# Substitutions in a minibinder against a bacterial NUDIX hydrolase

Target: MKHCPQCGTGVENKIPSGDTLHRAVCPACQTIHYENPKIVAGCIPEWENKILLCRRAIEPRLGLWTIPAGFMELGESTEEAAVRETLEEANADVRIHTLFGLFSLPHVSQVYVVYRAHLLNLNYKPGPESLEVQLVSLTDIPWAQLAFPVIHESLSRYVQDVQTARSNTHSAVVPPQKHRSSPSSS

Starting binder: NRSRRAQARVLEKYDEMLQAAESREEKKRVLRMQKRFLRRQAKYYIFIAFLGNLDDVEEEEDEEAFERQIEEKQERVSREFMRLLDEYLRRQ

Predicted starting complex, target first:
Amino acid sequence: MKHCPQCGTGVENKIPSGDTLHRAVCPACQTIHYENPKIVAGCIPEWENKILLCRRAIEPRLGLWTIPAGFMELGESTEEAAVRETLEEANADVRIHTLFGLFSLPHVSQVYVVYRAHLLNLNYKPGPESLEVQLVSLTDIPWAQLAFPVIHESLSRYVQDVQTARSNTHSAVVPPQKHRSSPSSS
Amino acid sequence: NRSRRAQARVLEKYDEMLQAAESREEKKRVLRMQKRFLRRQAKYYIFIAFLGNLDDVEEEEDEEAFERQIEEKQERVSREFMRLLDEYLRRQ
């Protein structure tokens, strides 16, 4: 934020009295403008031993794959946001099953809340922002074509949970991805 | 380019959804989706427009003055782009 949304005056980046962090402060109206991380909510829709993925129709990461997810709106719960985004991106009807994970991305000021969900029918089809919507087996997950590191992390943990018949709730910090590297020795 | 064509296709699909909507509530839902999409695209294109303006940057010996010039150019592009978007949304 560079200008006060109330009066248009250029803001100062400083630490207000009684605070520990820099904030945008309007020198004209003295309003302190706080900015907080965004919540991204989504789900892994399950049908038998397959999951539903969406292929992005627009930048960033045009043409790459993701789970249905998007920014949480004011006035809705994280579960409601996950269901809404799944309907919008894939025209898919889901019922939330369980919280799968909470992933912190401090470098982009985002928190991902990911659910496991039951896909209720096979009537899914691409929404306007999806090129494709596809139900894939776990062996057919397009690992090299996933849109974001957090999606790769989520699906990696999901596959492991399914393979070990565990129902974990995951919590992790996901760092930015640098360059492509060799698979880890782990 | 590919990004502009992809954006145009998405907007065209939203227009088709609006024309196909039979109830006022369906139209409102599609307009909310379109508005959210356009806001995300505006933020993305503000960043791209800022990168395109880097060739107009004047050299400054004062580091604070140079940083201020960069911030002012980015903010000018951002305000103009958001203003045009708001005008477009009002006409809908």

All structures and binding changes here are computed, not measured in the lab.

## Round 1: asparagine in place of Glu75

Which way does this substitution shift affinity? Neither way; predicted affinity stays near that of the baseline, the best design so far. Glu75, in binder helix 4, has no steady target contact, and asparagine only grazes target His3. The baseline stays.

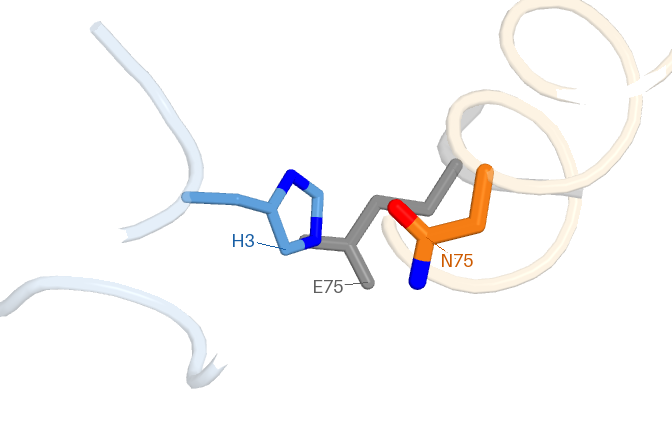
Asparagine in place of Glu75 near target His3, with the old side chain gray, the new orange and target residues blue. Only one of the repeated predictions is pictured each time, with dashes for its possible hydrogen bonds; the text goes by what most predictions agree on, which may be fewer bonds.

## Round 2: arginine in place of Tyr14, tyrosine in place of Met33

Does this pair improve on the baseline? No, predicted affinity is far poorer, and the binder cannot be placed confidently. In helix 1, Tyr14 rests on target Pro128 and hydrogen-bonds to Glu129; in helix 2, Met33 lies against target Glu88. Losing the ring or crowding position 33 could be responsible.

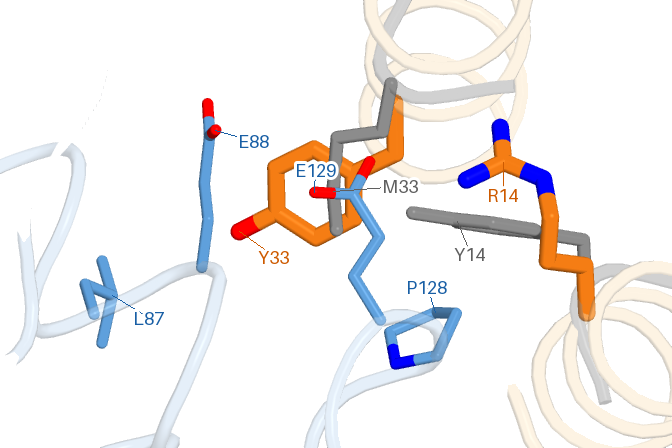
Arginine at 14 and tyrosine at 33, with target Glu88, Pro128 and Glu129.

## Round 3: glutamate in place of Phe37, tyrosine in place of Arg40

Are these helix 2 substitutions tolerated? No, predicted affinity falls sharply, leaving the pose uncertain. Phe37 packs against target Ile58 and Glu129, while Arg40 lies on target Phe71 and forms a salt bridge with Glu129. The pair removes a positive partner for that acid and puts a negative charge nearby, probably a poor match.

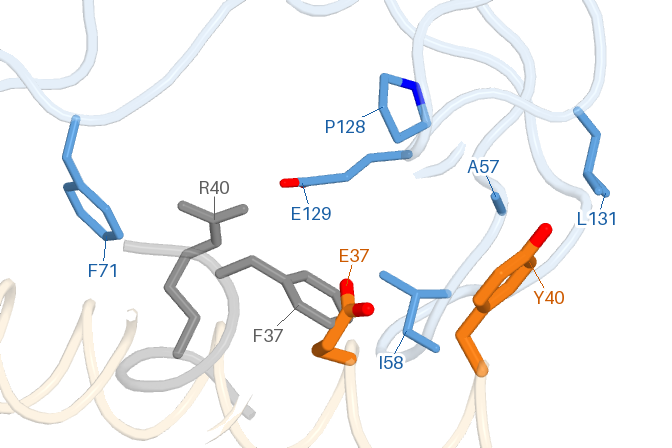
Glutamate at 37 and tyrosine at 40, with target Ile58, Phe71 and Glu129.

## Round 4: lysine in place of Arg2, glycine in place of Tyr14

Where does this pair take affinity? Steeply downward in the prediction, with no reliable docking. Binder Arg2 only brushes target Leu62, and lysine keeps its charge. Glycine is the likelier cause, since it removes the side chain contacting target Pro128 and Glu129 and can loosen a helix.

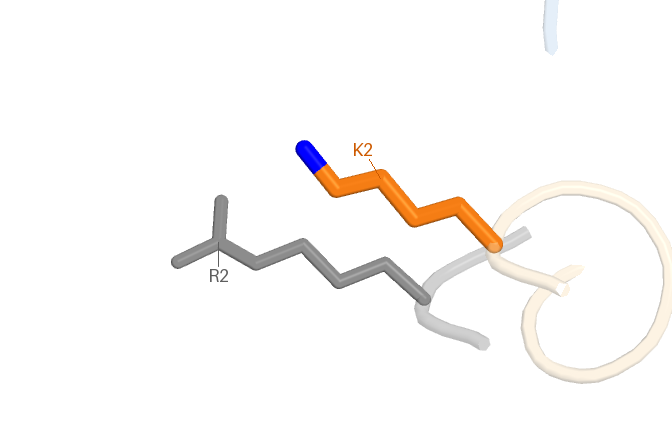
Lysine in place of Arg2.

## Round 5: valine in place of Ala6, glutamine in place of Arg36

Does the binder gain affinity here? No, it is predicted to bind far more weakly, in an uncertain position. Ala6, in helix 1, sits against target Leu62, where valine may crowd it. Arg36, in helix 2, lies near the like-charged target Arg84 but forms salt bridges with Glu73 and Glu88, which neutral glutamine cannot do.

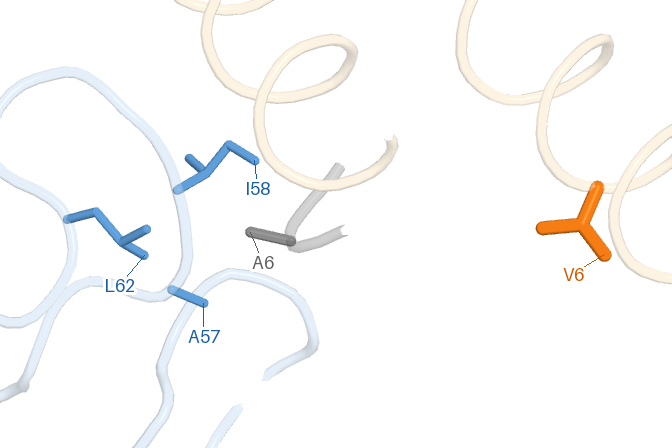
Valine in place of Ala6, with target Ala57, Ile58 and Leu62.

## Round 6: arginine in place of Glu75

Is this charge reversal tolerated? Yes, predicted affinity is about the same, and the baseline stays. Neither side chain keeps steady contact with the target. Together with round 1, this suggests charge matters little here.

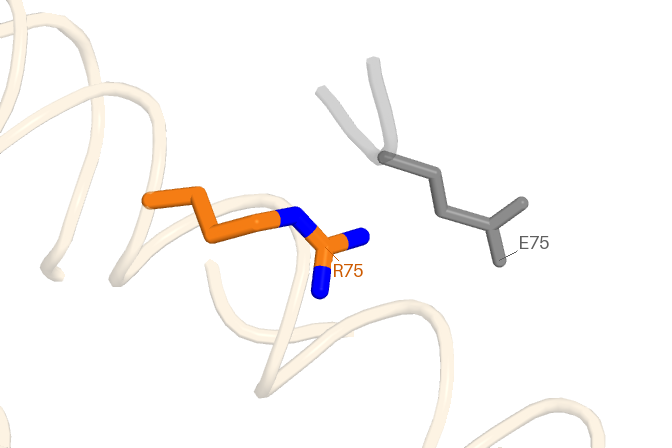
Arginine in place of Glu75.

## Round 7: aspartate in place of Glu71, leucine in place of Arg79

In which direction does this helix 4 pair move affinity? Neither, by the prediction, so the baseline stands. Binder Glu71 forms a salt bridge with target Lys2, which the shorter aspartate scarcely reaches. Position 79 has no steady contact before or after. The bridge appears dispensable.

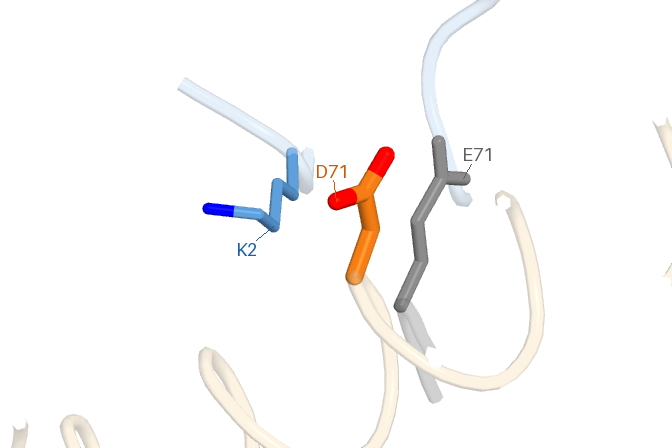
Aspartate in place of Glu71, with target Lys2.

## Round 8: serine in place of Ala6, arginine in place of Gln41

Do these substitutions strengthen binding? No, expected affinity is much poorer, and the pose is unresolved. Serine brings a polar group to where Ala6 meets target Leu62. Gln41, in helix 2, lightly touches target Ile58 and Glu59, and the longer arginine may not fit. Either could be at fault.

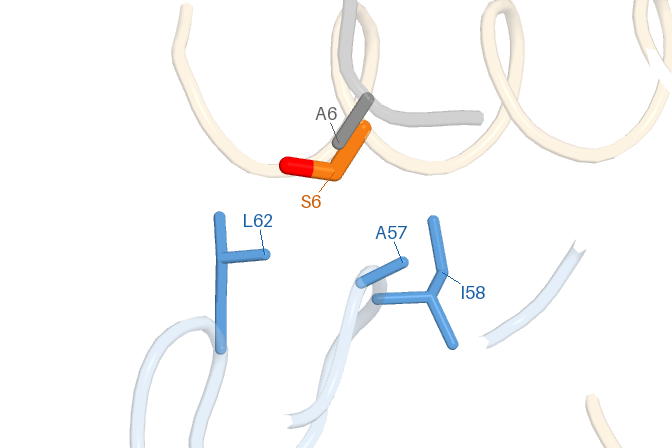
Serine in place of Ala6, with target Ala57, Ile58 and Leu62.

## Round 9: phenylalanine in place of Val10, glutamate in place of Tyr14

Can helix 1 accept this pair without losing affinity? No, the predicted loss is large, with no dependable pose. Val10 fits against target Ile58 and Pro128, where phenylalanine may be too bulky. Glutamate at 14 gives up the ring and could repel target Glu129.

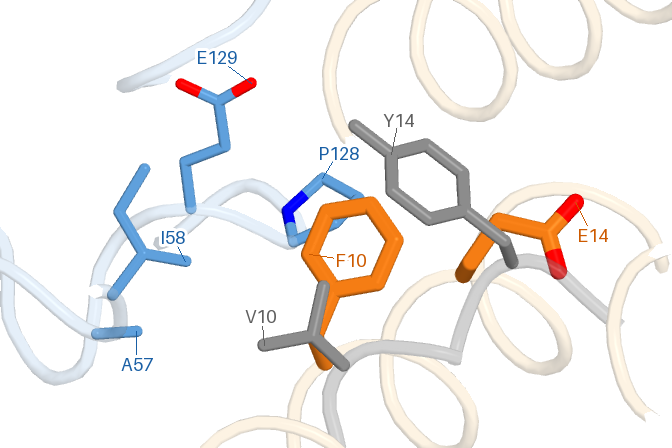
Phenylalanine at 10 and glutamate at 14, with target Ile58, Pro128 and Glu129.

## Round 10: tyrosine in place of Met17

How does affinity respond? It is predicted to drop, and the binder's placement becomes doubtful. Met17, in helix 1, packs against target Pro128. A flexible chain may settle against this proline more easily than a broad, rigid ring.

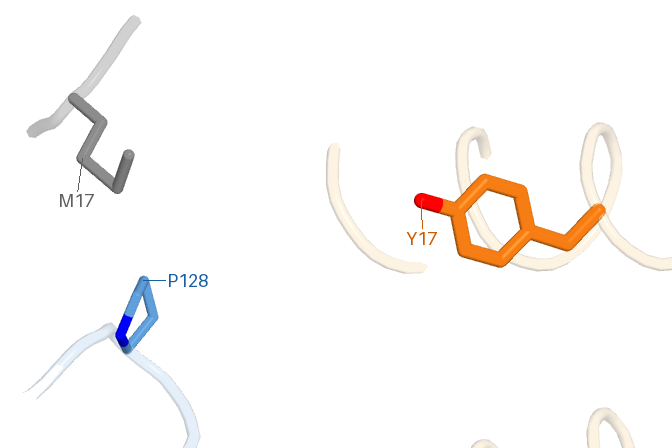
Tyrosine in place of Met17, with target Pro128.

## Round 11: glutamine in place of Lys13, tyrosine in place of Arg36

Does this pair beat the baseline? No, computed affinity is far lower, without a trustworthy pose. Lys13, in helix 1, leans on target Pro128, and Arg36 pairs with target Glu73 and Glu88. As in round 5, losing the charge at 36 is a plausible cause, though it never changes alone.

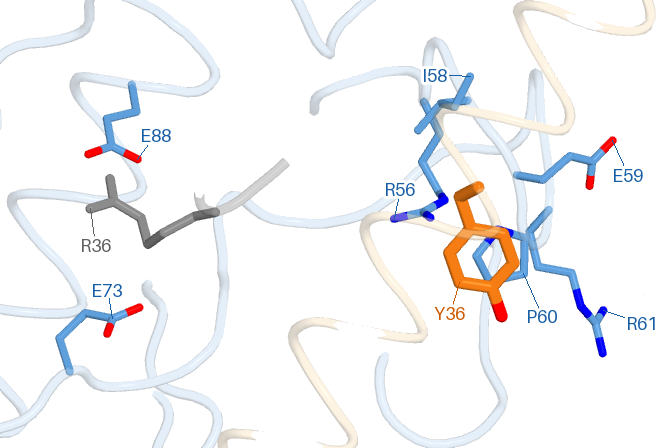
Tyrosine in place of Arg36, with target residues including Glu73 and Glu88.

## Round 12: glutamate in place of Ala49

Is this helix 3 substitution tolerated? Yes, predicted affinity even improves, and this becomes the baseline. Neither residue has steady target contact, but binder Ser3 gains a hydrogen bond to target Glu59. The effect seems indirect, perhaps a shift in how the binder sits.

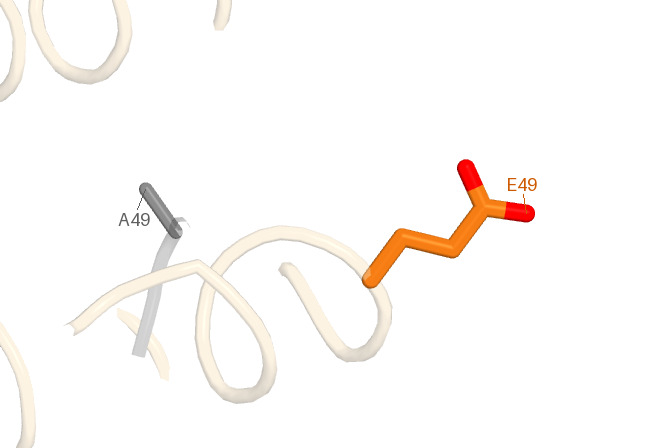
Glutamate in place of Ala49.

## Round 13: tryptophan in place of Tyr14, valine in place of Phe37

Which way does this pair push affinity? Far downward in the prediction, with docking left uncertain. Tryptophan is aromatic but larger, and lacks the hydroxyl Tyr14 can offer target Glu129. Valine probably covers less of target Ile58 and Glu129 than Phe37 does.

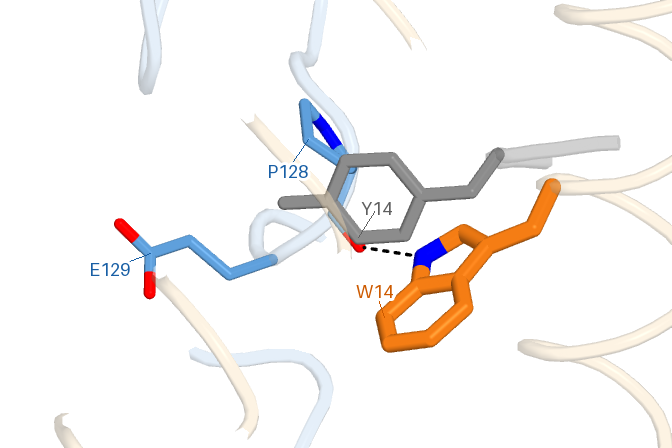
Tryptophan in place of Tyr14, with target Pro128 and Glu129.

## Round 14: glutamate in place of Lys43, phenylalanine in place of Leu85

Does this pair raise affinity? Yes, predicted affinity is better, and both substitutions join the baseline. Lys43, in helix 2, sits near the like-charged target Lys38, whereas glutamate forms a salt bridge with it. Position 85, in helix 4, has no steady contact either way. Turning repulsion into attraction is the likely explanation, though it is not tested alone.

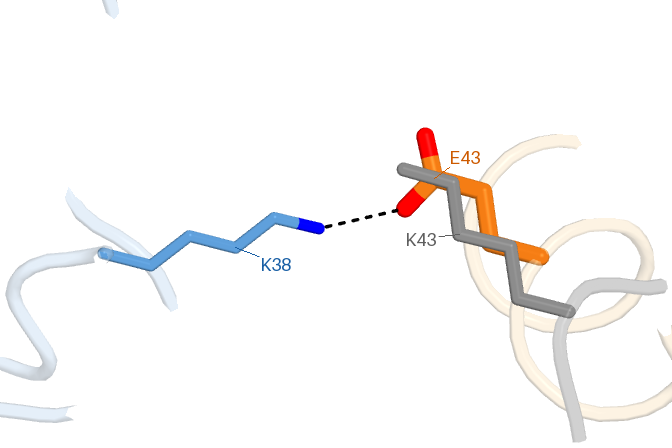
Glutamate in place of Lys43, with target Lys38.

## Round 15: alanine in place of Arg2, glutamate in place of Ala6

Does affinity survive these helix 1 substitutions? No, the predicted loss is large. In this baseline, Arg2 packs against target Leu62 and hydrogen-bonds to its backbone; alanine does neither. Glutamate at 6 still touches Leu62, but binder Ser3 loses its hydrogen bond to target Glu59, and binder Val10 leaves target Ile58. The start of the helix may be displaced.

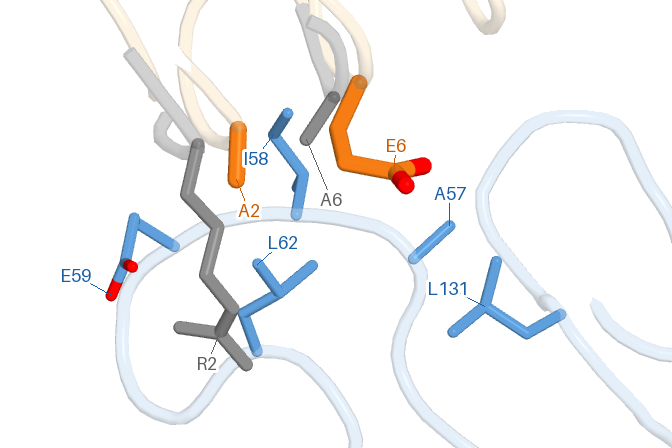
Alanine at 2 and glutamate at 6, with target Ile58, Glu59 and Leu62.

## Round 16: glycine in place of Asp55

What happens to affinity? It is predicted to fall steeply. This binder loop position has no steady target contact with either residue, yet binder Gln41 loses its packing against target Ile58. Glycine may loosen the fold, but the contacts do not explain so large a loss.

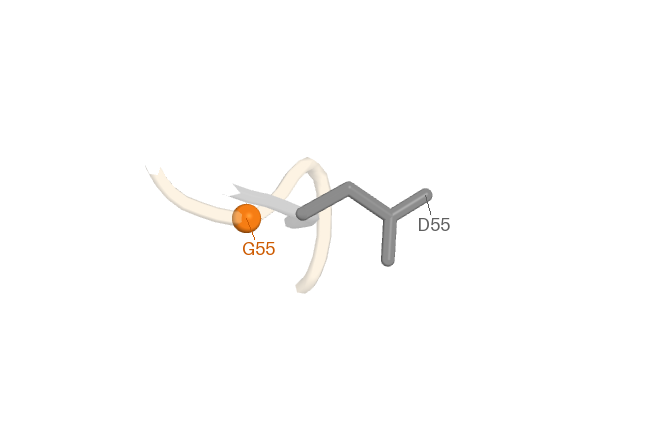
Glycine in place of Asp55.

## Round 17: methionine in place of Arg9, leucine in place of Val10

Is affinity better with this helix 1 pair? No, it is predicted to be far poorer, and no pose is convincing. Arg9 lies against target Leu131, and Val10 against target Ile58 and Pro128. As in round 9, a larger residue at 10 may not fit, although the second substitution could contribute.

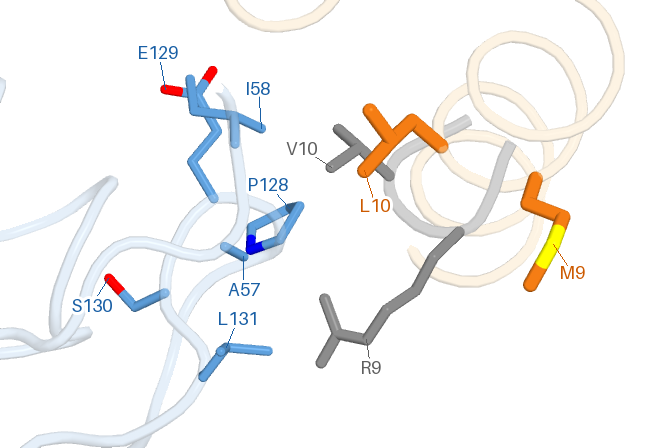
Methionine at 9 and leucine at 10, with target Ile58, Pro128 and Leu131.

## Round 18: glycine in place of Ile46, isoleucine in place of Val77

Are these substitutions tolerated? Yes, predicted affinity rises, and both are kept. Neither position 46, in a binder loop, nor 77, in helix 4, has steady target contact before or after. Binder Arg36 even loses its salt bridge to target Glu73, so the contacts leave the gain unexplained.

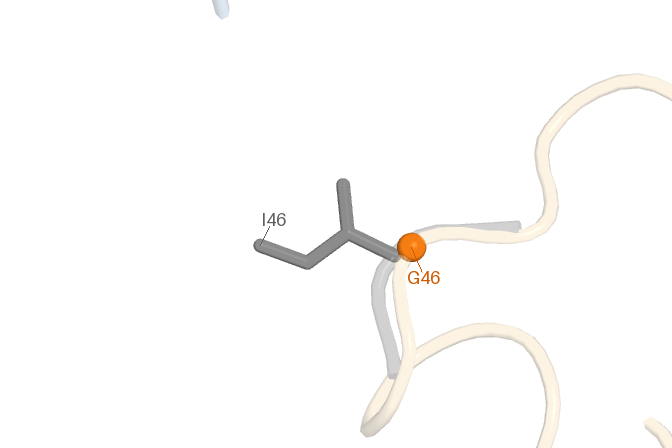
Glycine in place of Ile46.

## What the predictions favor against this target

The best design carries Glu43, Gly46, Glu49, Ile77 and Phe85. It is predicted to bind far better than the starting binder, with a confidently modelled interface.

Final binder: NRSRRAQARVLEKYDEMLQAAESREEKKRVLRMQKRFLRRQAEYYGFIEFLGNLDDVEEEEDEEAFERQIEEKQERISREFMRLFDEYLRRQ

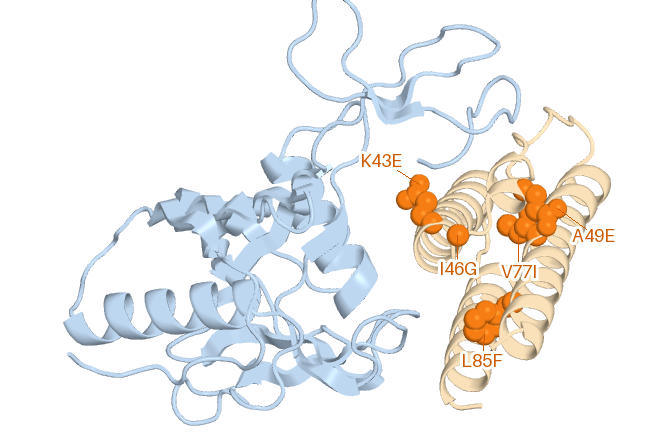
The final complex, with the target pale blue, the binder pale orange and substituted side chains as orange spheres.

Binder helices 1 and 2 carry the interface, largely against target loops. The predictions favor compact nonpolar Ala6 and Val10 against target Leu62 and Ile58, flexible Met17 and the Lys13 chain against target Pro128, and aromatic Tyr14 and Phe37 beside target Glu129. Binder Arg2, Ser3 and Gln41 add hydrogen bonds to target Leu62 and Glu59.

They also favor complementary charges: binder Arg36, Arg39 and Arg40 meet target Glu88, Glu73 and Glu129 respectively, while binder Glu43 meets target Lys38.

The predictions discourage extra bulk at binder positions 6, 10 and 17, replacing Tyr14 or Phe37, removing the charge at 36 or 40, and glycine at 55. Except at 17 and 55, those cautions come from paired substitutions, so individual blame remains uncertain.